Interviewer: The target is a CASTOR ACT domain-containing protein from Archaeoglobales: MIEFVGEEIEIHPERFAVVKLRSLPDVNYVAVVRNKYYEVVMPEKELVKLEKFVECETGYRLITLDINVPLDVVGYISKVSSALANAKVPILILSLYTDRILVKEEFLDKALSVLKELGFKVRR

The starting nanobody, numbered sequentially rather than by an antibody scheme, is: QVQLVESGGGLVRTGGSLRLSCAASGSISDIEVAKWYRQAPGLQREWIATILDTGLTGYASSVEGRFTGSRENEETVYLYLNNLEPEDTAVYYCEVLFKGEARFYWGQGTQVTVSS

Computed backbone of the complex, before any changes:
């Protein structure tokens, strides 16, 4: 079993929105997925710069998982996501070079409890 | 069910002021994001302002400094239109995202007419 004892998480202080857009705006975003539309994750404050949305979901908190494991370690993100799913915490996963998850604000405390049980500690 | 009603439009002379209101009612009415648009005759609808539940606002360059948006409460936002010019003549619309929803709702619009 993968253990995360001593691994840190960072809880970003701002609220984030997940927005579906026809074009990529000049805003301070943290993630973009190009599909039929641009699916963009941005701080909620950036919404004041946008003229038009196709869809928008607000009230997210961003957690960065500061995991330092060898490249050949299998299943680490699966362990994290399964533990959160077992606790009935819905998440969105943004895992490229940096492992990040989004949770709704109302699930933040429960998500943190699950992550702490896995061995993570909150980075100040 | 949710209903959005804009009000406060009317006829005003150049240099005058108006306060537009966008009020939500129904079972889900807690406004997360409110946006104001306007549509002048023969033109496309133009975004002019955004108000967030935090009180943060943003404006189109065409109205910045003259228009002020504010959130009165969970169900109502205002748009203060100051130093109005004939070019501000349009139907003004609000578009609202409610907390817990993924889609936006539109009001039916309120007419603003600025006489020279």
């Amino acid at each position: 079993m993968i253990e995360f004892v001593g691994e840190e998480i960072e809880i970003h202080p701002e609220r984030f929105a997940v927005v579906k857009l026809r074009s990529l705006p000049d805003v301070n975003y943290v993630a973009v997925v190009r599909n039929k539309y641009y699916e963009v994750v941005m701080p909620e404050k950036e919404l004041v710069k946008l003229e038009k949305f196709v869809e928008c979901e607000t009230g997210y908190r961003l957690i960065t998982l500061d995991i330092n494991v060898p490249l050949d370690v299998v299943g680490y993100i699966s362990k994290v996501s399964s533990a959160l799913a077992n606790a009935k915490v819905p998440i969105l996963i943004l895992s490229l070079y940096t492992d990040r998850i989004l949770v709704k604000e109302e699930f933040l405390d429960k998500a943190l409890s699950v992550l702490k049980e896995l061995g993570f500690k909150v980075r100040r | 069910q949710v209903q959005l009603v804009e009000s406060g439009g009317g006829l005003v002379r150049t240099g005058g002021s108006l306060r537009l209101s966008c009020a939500a009612s129904g079972s889900i009415s807690d406004i997360e994001v409110a946006k104001w648009y306007r549509q002048a005759p023969g033109l496309q609808r133009e975004w002019i302002a955004t108000i967030l539940d935090t009180g943060l606002t943003g404006y189109a360059s065409s109205v910045e400094g003259r228009f002020t948006g504010s959130r009165e409460n969970e169900e109502t936002v205002y748009l203060y239109l100051n130093n109005l010019e004939p070019e501000d003549t349009a139907v003004y619309y609000c578009e609202v995202l409610f907390k817990g929803e993924a889609r936006f709702y539109w009001g039916q619009g309120t007419q603003v007419t600025v006489s020279s």

Designer: All structures and changes in binding here are computed, not measured.

Interviewer: The first trial is E32M, in CDR1. What happens?

Designer: It gives a predicted gain. The binder's Glu32 forms a salt bridge with the target's Arg15 and a hydrogen bond to Thr58, but also sits near the target's negatively charged Glu44. Methionine only grazes Arg15 and Thr58, while the binder's Leu52 picks up contact with the target's Lys45. Relief from charge repulsion may outweigh the lost bonds. This design becomes the template for further swaps.

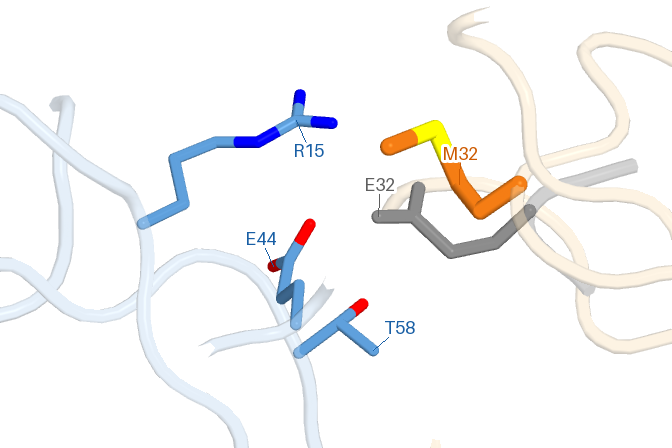
E32M, with the old side chain in gray, the new one in orange, and target residues Arg15, Glu44 and Thr58 in blue. Each close-up shows one of several predicted models, with close polar atoms joined by dashes; a bond that most other predictions lack is treated as absent in the text.

Interviewer: What about M32Y at the same position?

Designer: It scores below the template. Tyrosine hydrogen-bonds to the target's Arg15 and Glu44 and rests against Arg15 and Thr58, so the contacts look richer and don't explain the loss. Met32 stays.

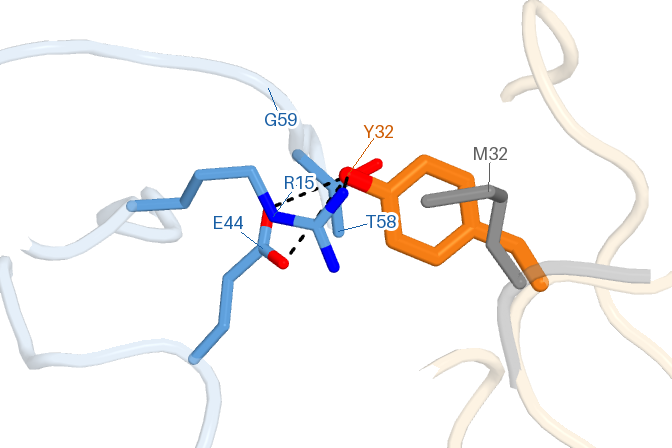
M32Y beside target residues Arg15, Glu44, Thr58 and Gly59.

Interviewer: How does G58M, in CDR2, fare?

Designer: The predicted loss is large. The binder's Gly58 lies just within reach of the target's Val48, and with methionine there the complex has no reliable predicted arrangement. There may be little room for a side chain, or the loop may need glycine's backbone freedom.

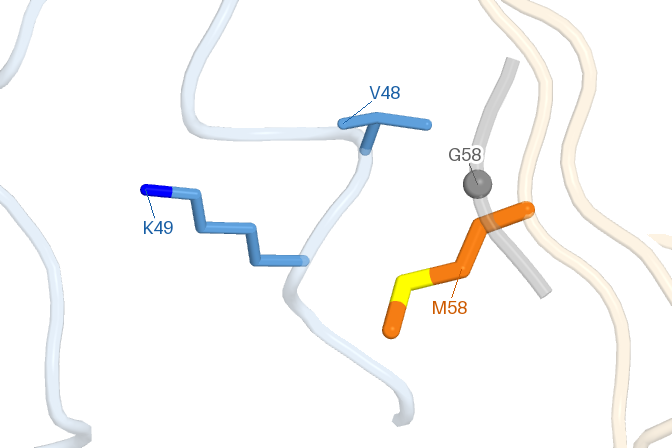
G58M with the target's Val48 and Lys49.

Interviewer: And D53S, also in CDR2?

Designer: That makes a poorer predicted binder. The binder's Asp53 has a salt bridge to the target's Arg15, and serine holds no consistent contact. Like the original Glu32, Asp53 is close to the target's Glu44, but here the attraction seems worth the repulsion. With Glu32 gone, it is the remaining acidic partner for Arg15, and the template keeps it.

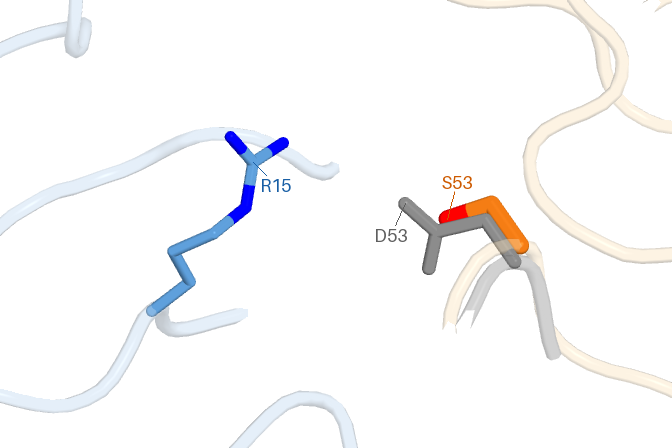
D53S and the target's Arg15.

Interviewer: What does L56V do in that loop?

Designer: It scores far below the template. The binder's Leu56 lies against Lys45 and Val48 on the target's helix, whereas the shorter valine only brushes Val48. Elsewhere, the binder's Phe104 loses contact with the target's Cys56. Both side chains are hydrophobic, so leucine's reach and shape probably matter.

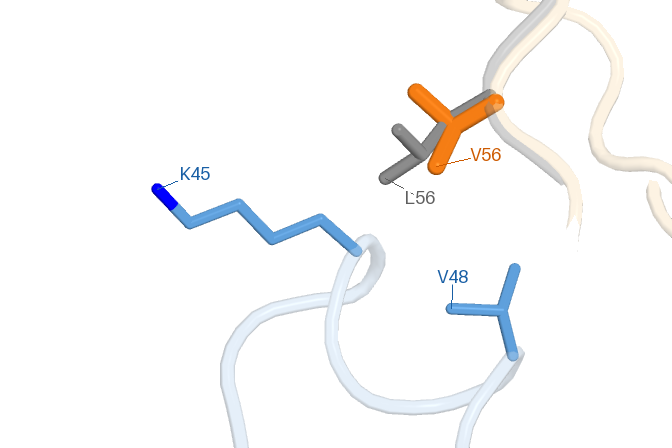
L56V next to target residues Lys45 and Val48.

Interviewer: Next door, what comes of T57I?

Designer: Predicted binding is essentially unchanged. Threonine and isoleucine alike make only glancing contact with the target's Val48, so the extra hydrophobic surface apparently finds little to cover. The template retains Thr57.

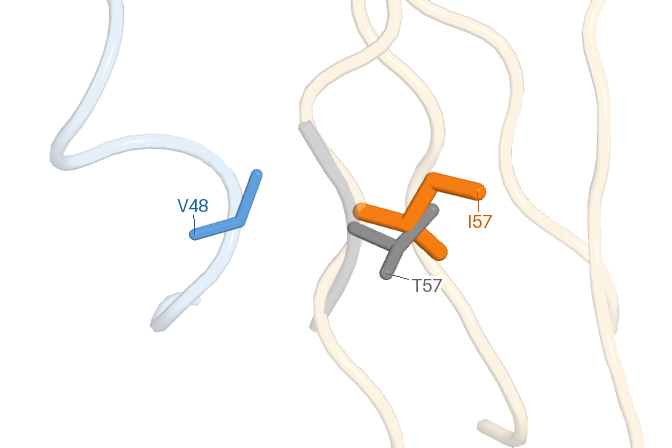
T57I near the target's Val48.

Interviewer: The next trial is T50F, in CDR2. What is the result?

Designer: A large predicted loss. The binder's Thr50 nestles against the target's Val48, and the phenylalanine variant cannot be placed on the target with confidence. An aromatic ring is probably too big for the space threonine fills.

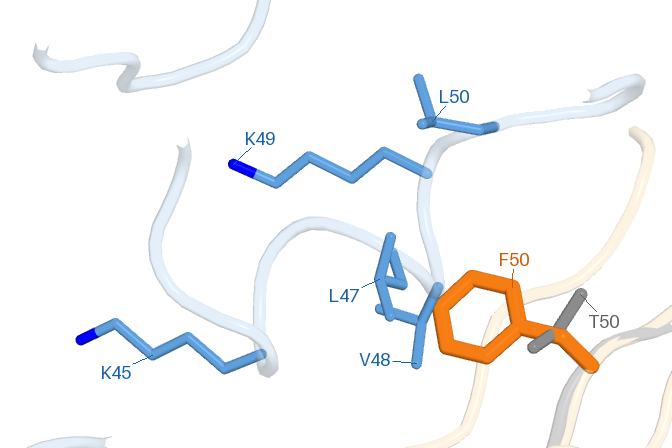
T50F laid onto the earlier design's pose, with the target's Lys45, Leu47, Val48, Lys49 and Leu50.

Interviewer: Back in CDR1, how does V33Q compare?

Designer: It is a much poorer predicted binder. The binder's Val33 has only light contact with the target's Leu47 and Thr58, yet glutamine leaves the binding geometry uncertain. A longer, polar side chain may fit badly beside Leu47, or it may disturb the binder's own loop.

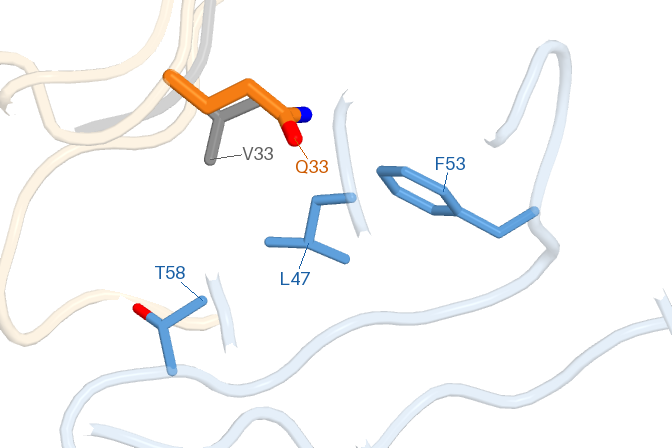
V33Q with target residues Leu47, Phe53 and Thr58.

Interviewer: And K35W, a little further along?

Designer: This falls far below the template, with no dependable modelled complex. The binder's Lys35 lies along the target's Phe53 and hydrogen-bonds to the backbone of Glu51. Lysine offers a slender hydrocarbon stem for the ring and a charged tip for the backbone, a combination that rigid, bulky tryptophan is unlikely to reproduce.

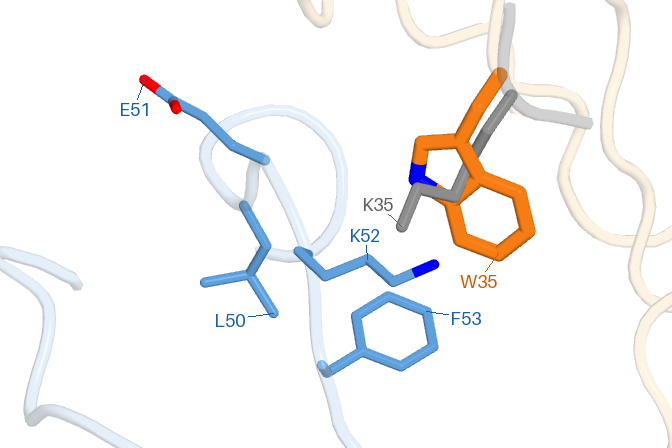
K35W by the target's Leu50, Glu51, Lys52 and Phe53.

Interviewer: What happens with L56W?

Designer: Predicted binding drops sharply. The leucine's contacts with the target's Lys45 and Val48 give way to no convincing arrangement at all. Since the smaller valine also loses heavily, this spot seems to need a particular size and shape. Leu56 stays.

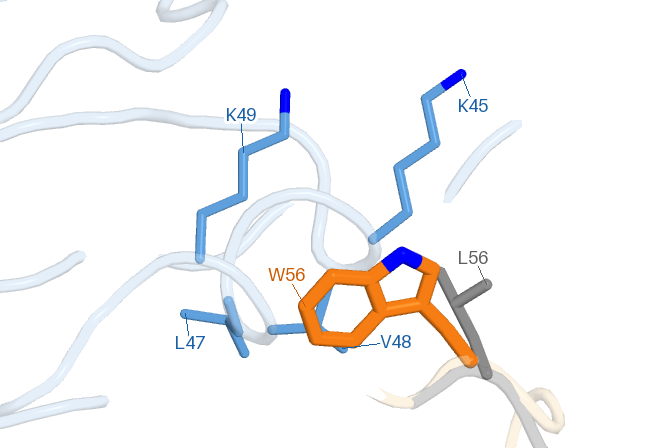
L56W overlaid on the earlier design's pose, with the target's Lys45, Leu47, Val48 and Lys49.

Interviewer: Turning to CDR3, what about A102K?

Designer: It scores above the template. The binder's Ala102 only skims the target's Cys56 and Glu57. With lysine, its backbone hydrogen-bonds to the backbone of Cys56, in a target strand, although the binder's Leu52 loses contact with Lys45. The new bond doesn't use the side chain, so lysine may help by shifting the loop. Its positive charge could also suit the target's nearby Glu55 and Glu57. The template now carries E32M+A102K.

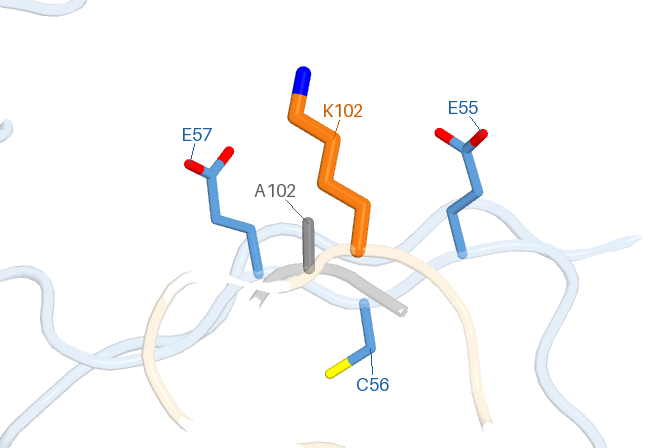
A102K alongside target residues Glu55, Cys56 and Glu57.

Interviewer: How does L97W, in the same loop, turn out?

Designer: As a large predicted loss. The binder's Leu97 rests on the target's Cys56. Tryptophan spreads over Val54 and Glu55 and hydrogen-bonds to the Cys56 backbone. The binder's Met32 and Val33 also gain contact with the target's Thr58 and Phe53, respectively, while its Phe104 comes away from Cys56. These contacts don't account for so steep a drop, though the ring may force an awkward rearrangement.

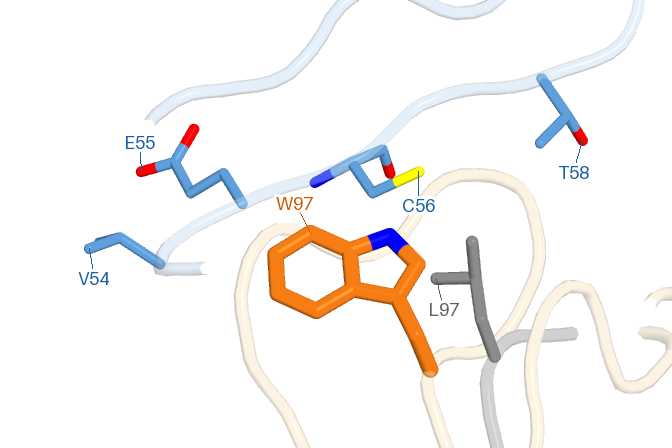
L97W with the target's Val54, Glu55, Cys56 and Thr58.

Interviewer: What is the effect of L52M, in CDR2?

Designer: It makes a far poorer predicted binder. The binder's Leu52 sits against the target's Leu47 and Val48. Methionine keeps those contacts and also reaches Glu44, so no missing contact explains the result. Perhaps branched leucine fits this hydrophobic patch more snugly than a flexible, straight chain.

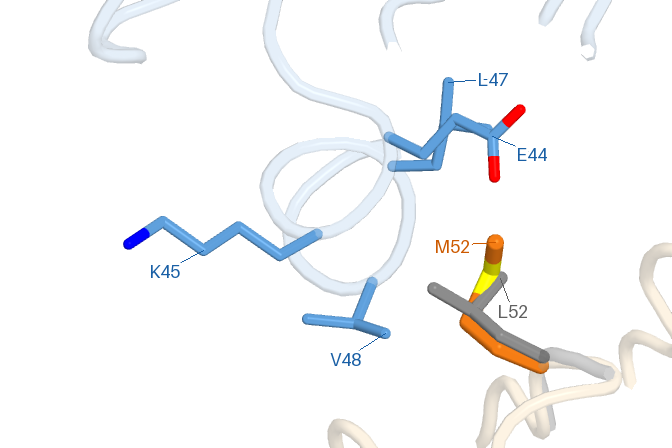
L52M against target residues Glu44, Lys45, Leu47 and Val48.

Interviewer: And T50D?

Designer: That scores well below the template, and the prediction settles on no trustworthy complex. Aspartate is near threonine in size, but it would put a charge against the target's hydrophobic Val48. Shielding that charge from water without a partner is probably costly.

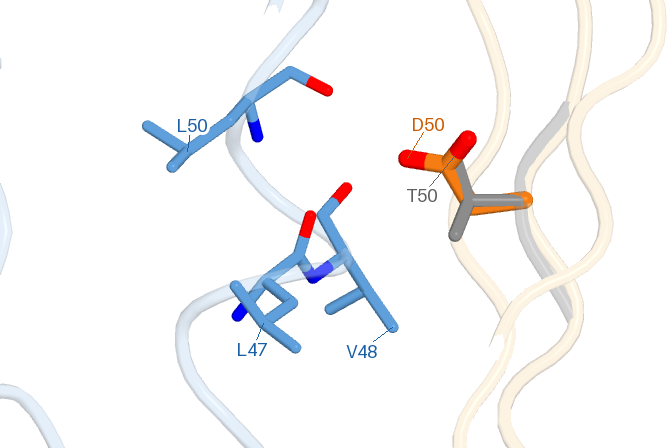
T50D superimposed on the earlier design's pose, with the target's Leu47, Val48 and Leu50.

Interviewer: What does L52Y give?

Designer: A heavy predicted loss. Where leucine covers the target's Leu47 and Val48, tyrosine yields no reliable placement. Its ring may crowd the helix. Taken with the methionine result, this suggests that leucine's shape matters as well as its hydrophobicity.

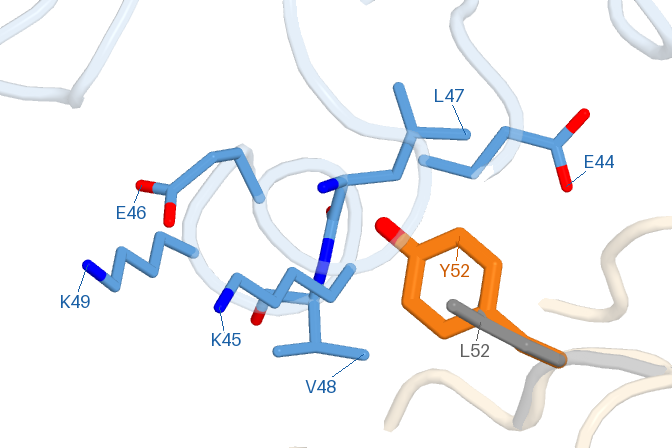
L52Y laid onto the earlier design's pose, with the target's helical region from Glu44 to Lys49.

Interviewer: How about T50S?

Designer: It is a poorer predicted binder, though the loss is milder than with phenylalanine or aspartate. Serine still touches the target's Val48, but the binder's Leu52 trades contact with the target's Leu47 for Lys45. Removing threonine's methyl group may loosen the local packing. Thr50 remains.

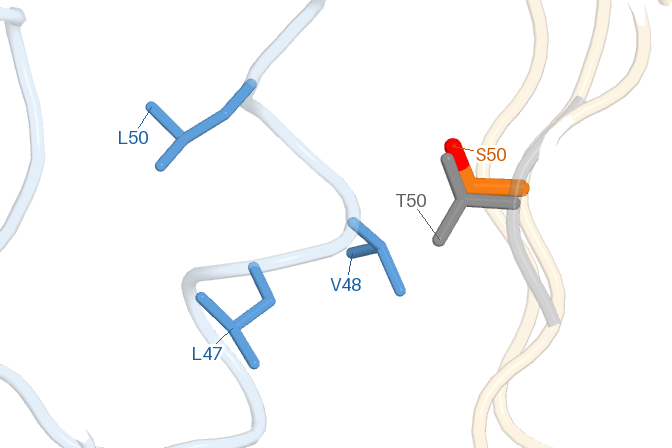
T50S with target residues Leu47, Val48 and Leu50.

Interviewer: In CDR3, what happens with F104A?

Designer: It brings a predicted gain. The binder's Phe104 contacts the target's Phe53 and Cys56, and alanine keeps only Phe53. Around it, the binder's Leu97 now reaches Phe53, its Leu52 regains Lys45, and its Lys35 moves its hydrogen bond from the target's Glu51 backbone to that of Leu50. Removing the ring plausibly lets the surfaces settle together better. The template becomes E32M+A102K+F104A.

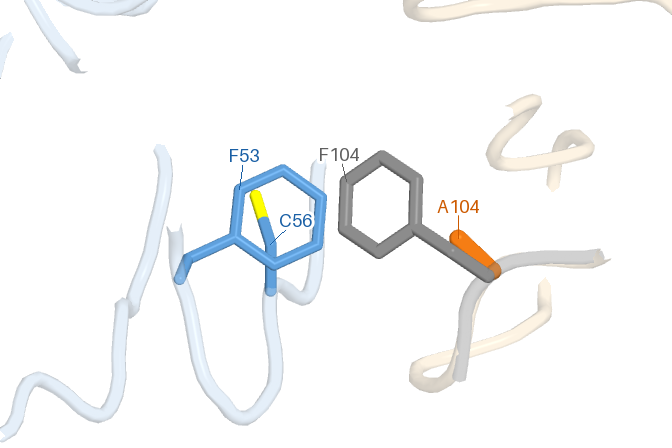
F104A facing the target's Phe53 and Cys56.

Interviewer: And T50V on that template?

Designer: It scores below it. Valine keeps the contact with the target's Val48, and the binder's Lys35 recovers its hydrogen bond to the Glu51 backbone, so the contacts offer no clear reason. Valine has threonine's shape without its hydroxyl, while serine has the hydroxyl without the methyl. Both lose, suggesting that this position benefits from the two features together.

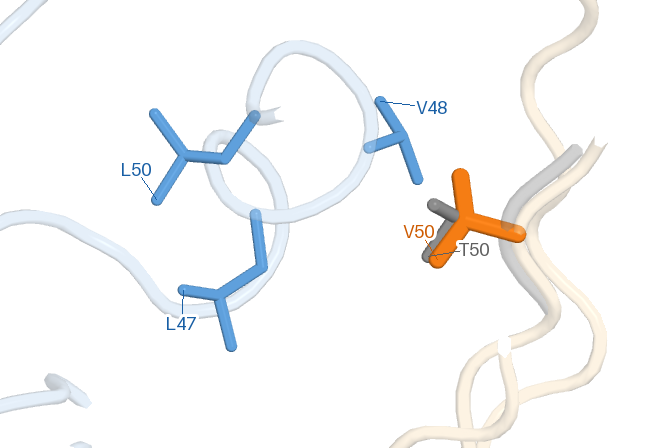
T50V near target residues Leu47, Val48 and Leu50.

Interviewer: Which design is best overall?

Designer: E32M+A102K+F104A, a far better predicted binder than the start, with a confidently modelled interface. Its sequence is: QVQLVESGGGLVRTGGSLRLSCAASGSISDIMVAKWYRQAPGLQREWIATILDTGLTGYASSVEGRFTGSRENEETVYLYLNNLEPEDTAVYYCEVLFKGEKRAYWGQGTQVTVSS

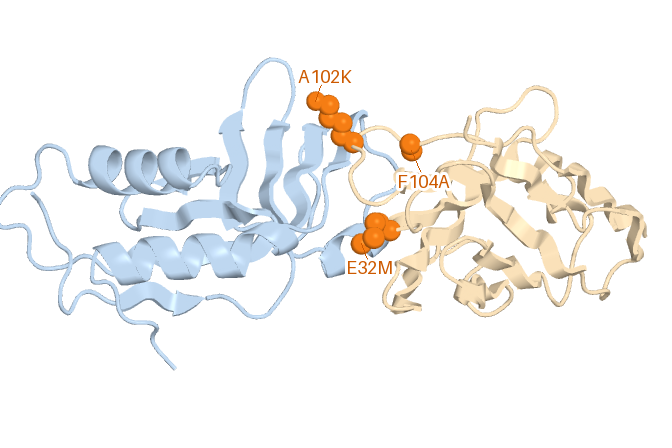
The whole final complex, with the target in pale blue, the binder in pale orange, and side chains that differ from the start as orange spheres.

Interviewer: What does this target want from a binder?

Designer: The predictions favor closely fitted, modest-sized side chains on the target's helix around Lys45, Leu47 and Val48: leucines at binder positions 52 and 56, and threonine at 50. Nearby, they favor keeping the binder's Val33 and Gly58 small, while position 57 tolerates isoleucine.

At the target's loop from Leu50 to Phe53, the binder's Lys35 bonds to the backbone and joins Leu97 and a small Ala104 against Phe53. The framework's Tyr37 and Trp47 meet the target's Glu51, though no swap tests them.

Along the target's acidic strand, the predictions favor positive CDR3 residues. In the final model, the binder's Lys102 lies against Glu55 and Glu57 and pairs backbones with Cys56, while its untested Arg103 forms a salt bridge with Glu55. Near the target's Arg15 and Glu44, they favor keeping Asp53 as the acidic partner, with neutral methionine at 32.

They disfavor aromatic rings at binder positions 32, 35, 50, 52, 56, 97 and 104, a negative charge against the target's Val48, and even conservative swaps at 50, 52 and 56. On this surface, fit appears to count for more than added contacts.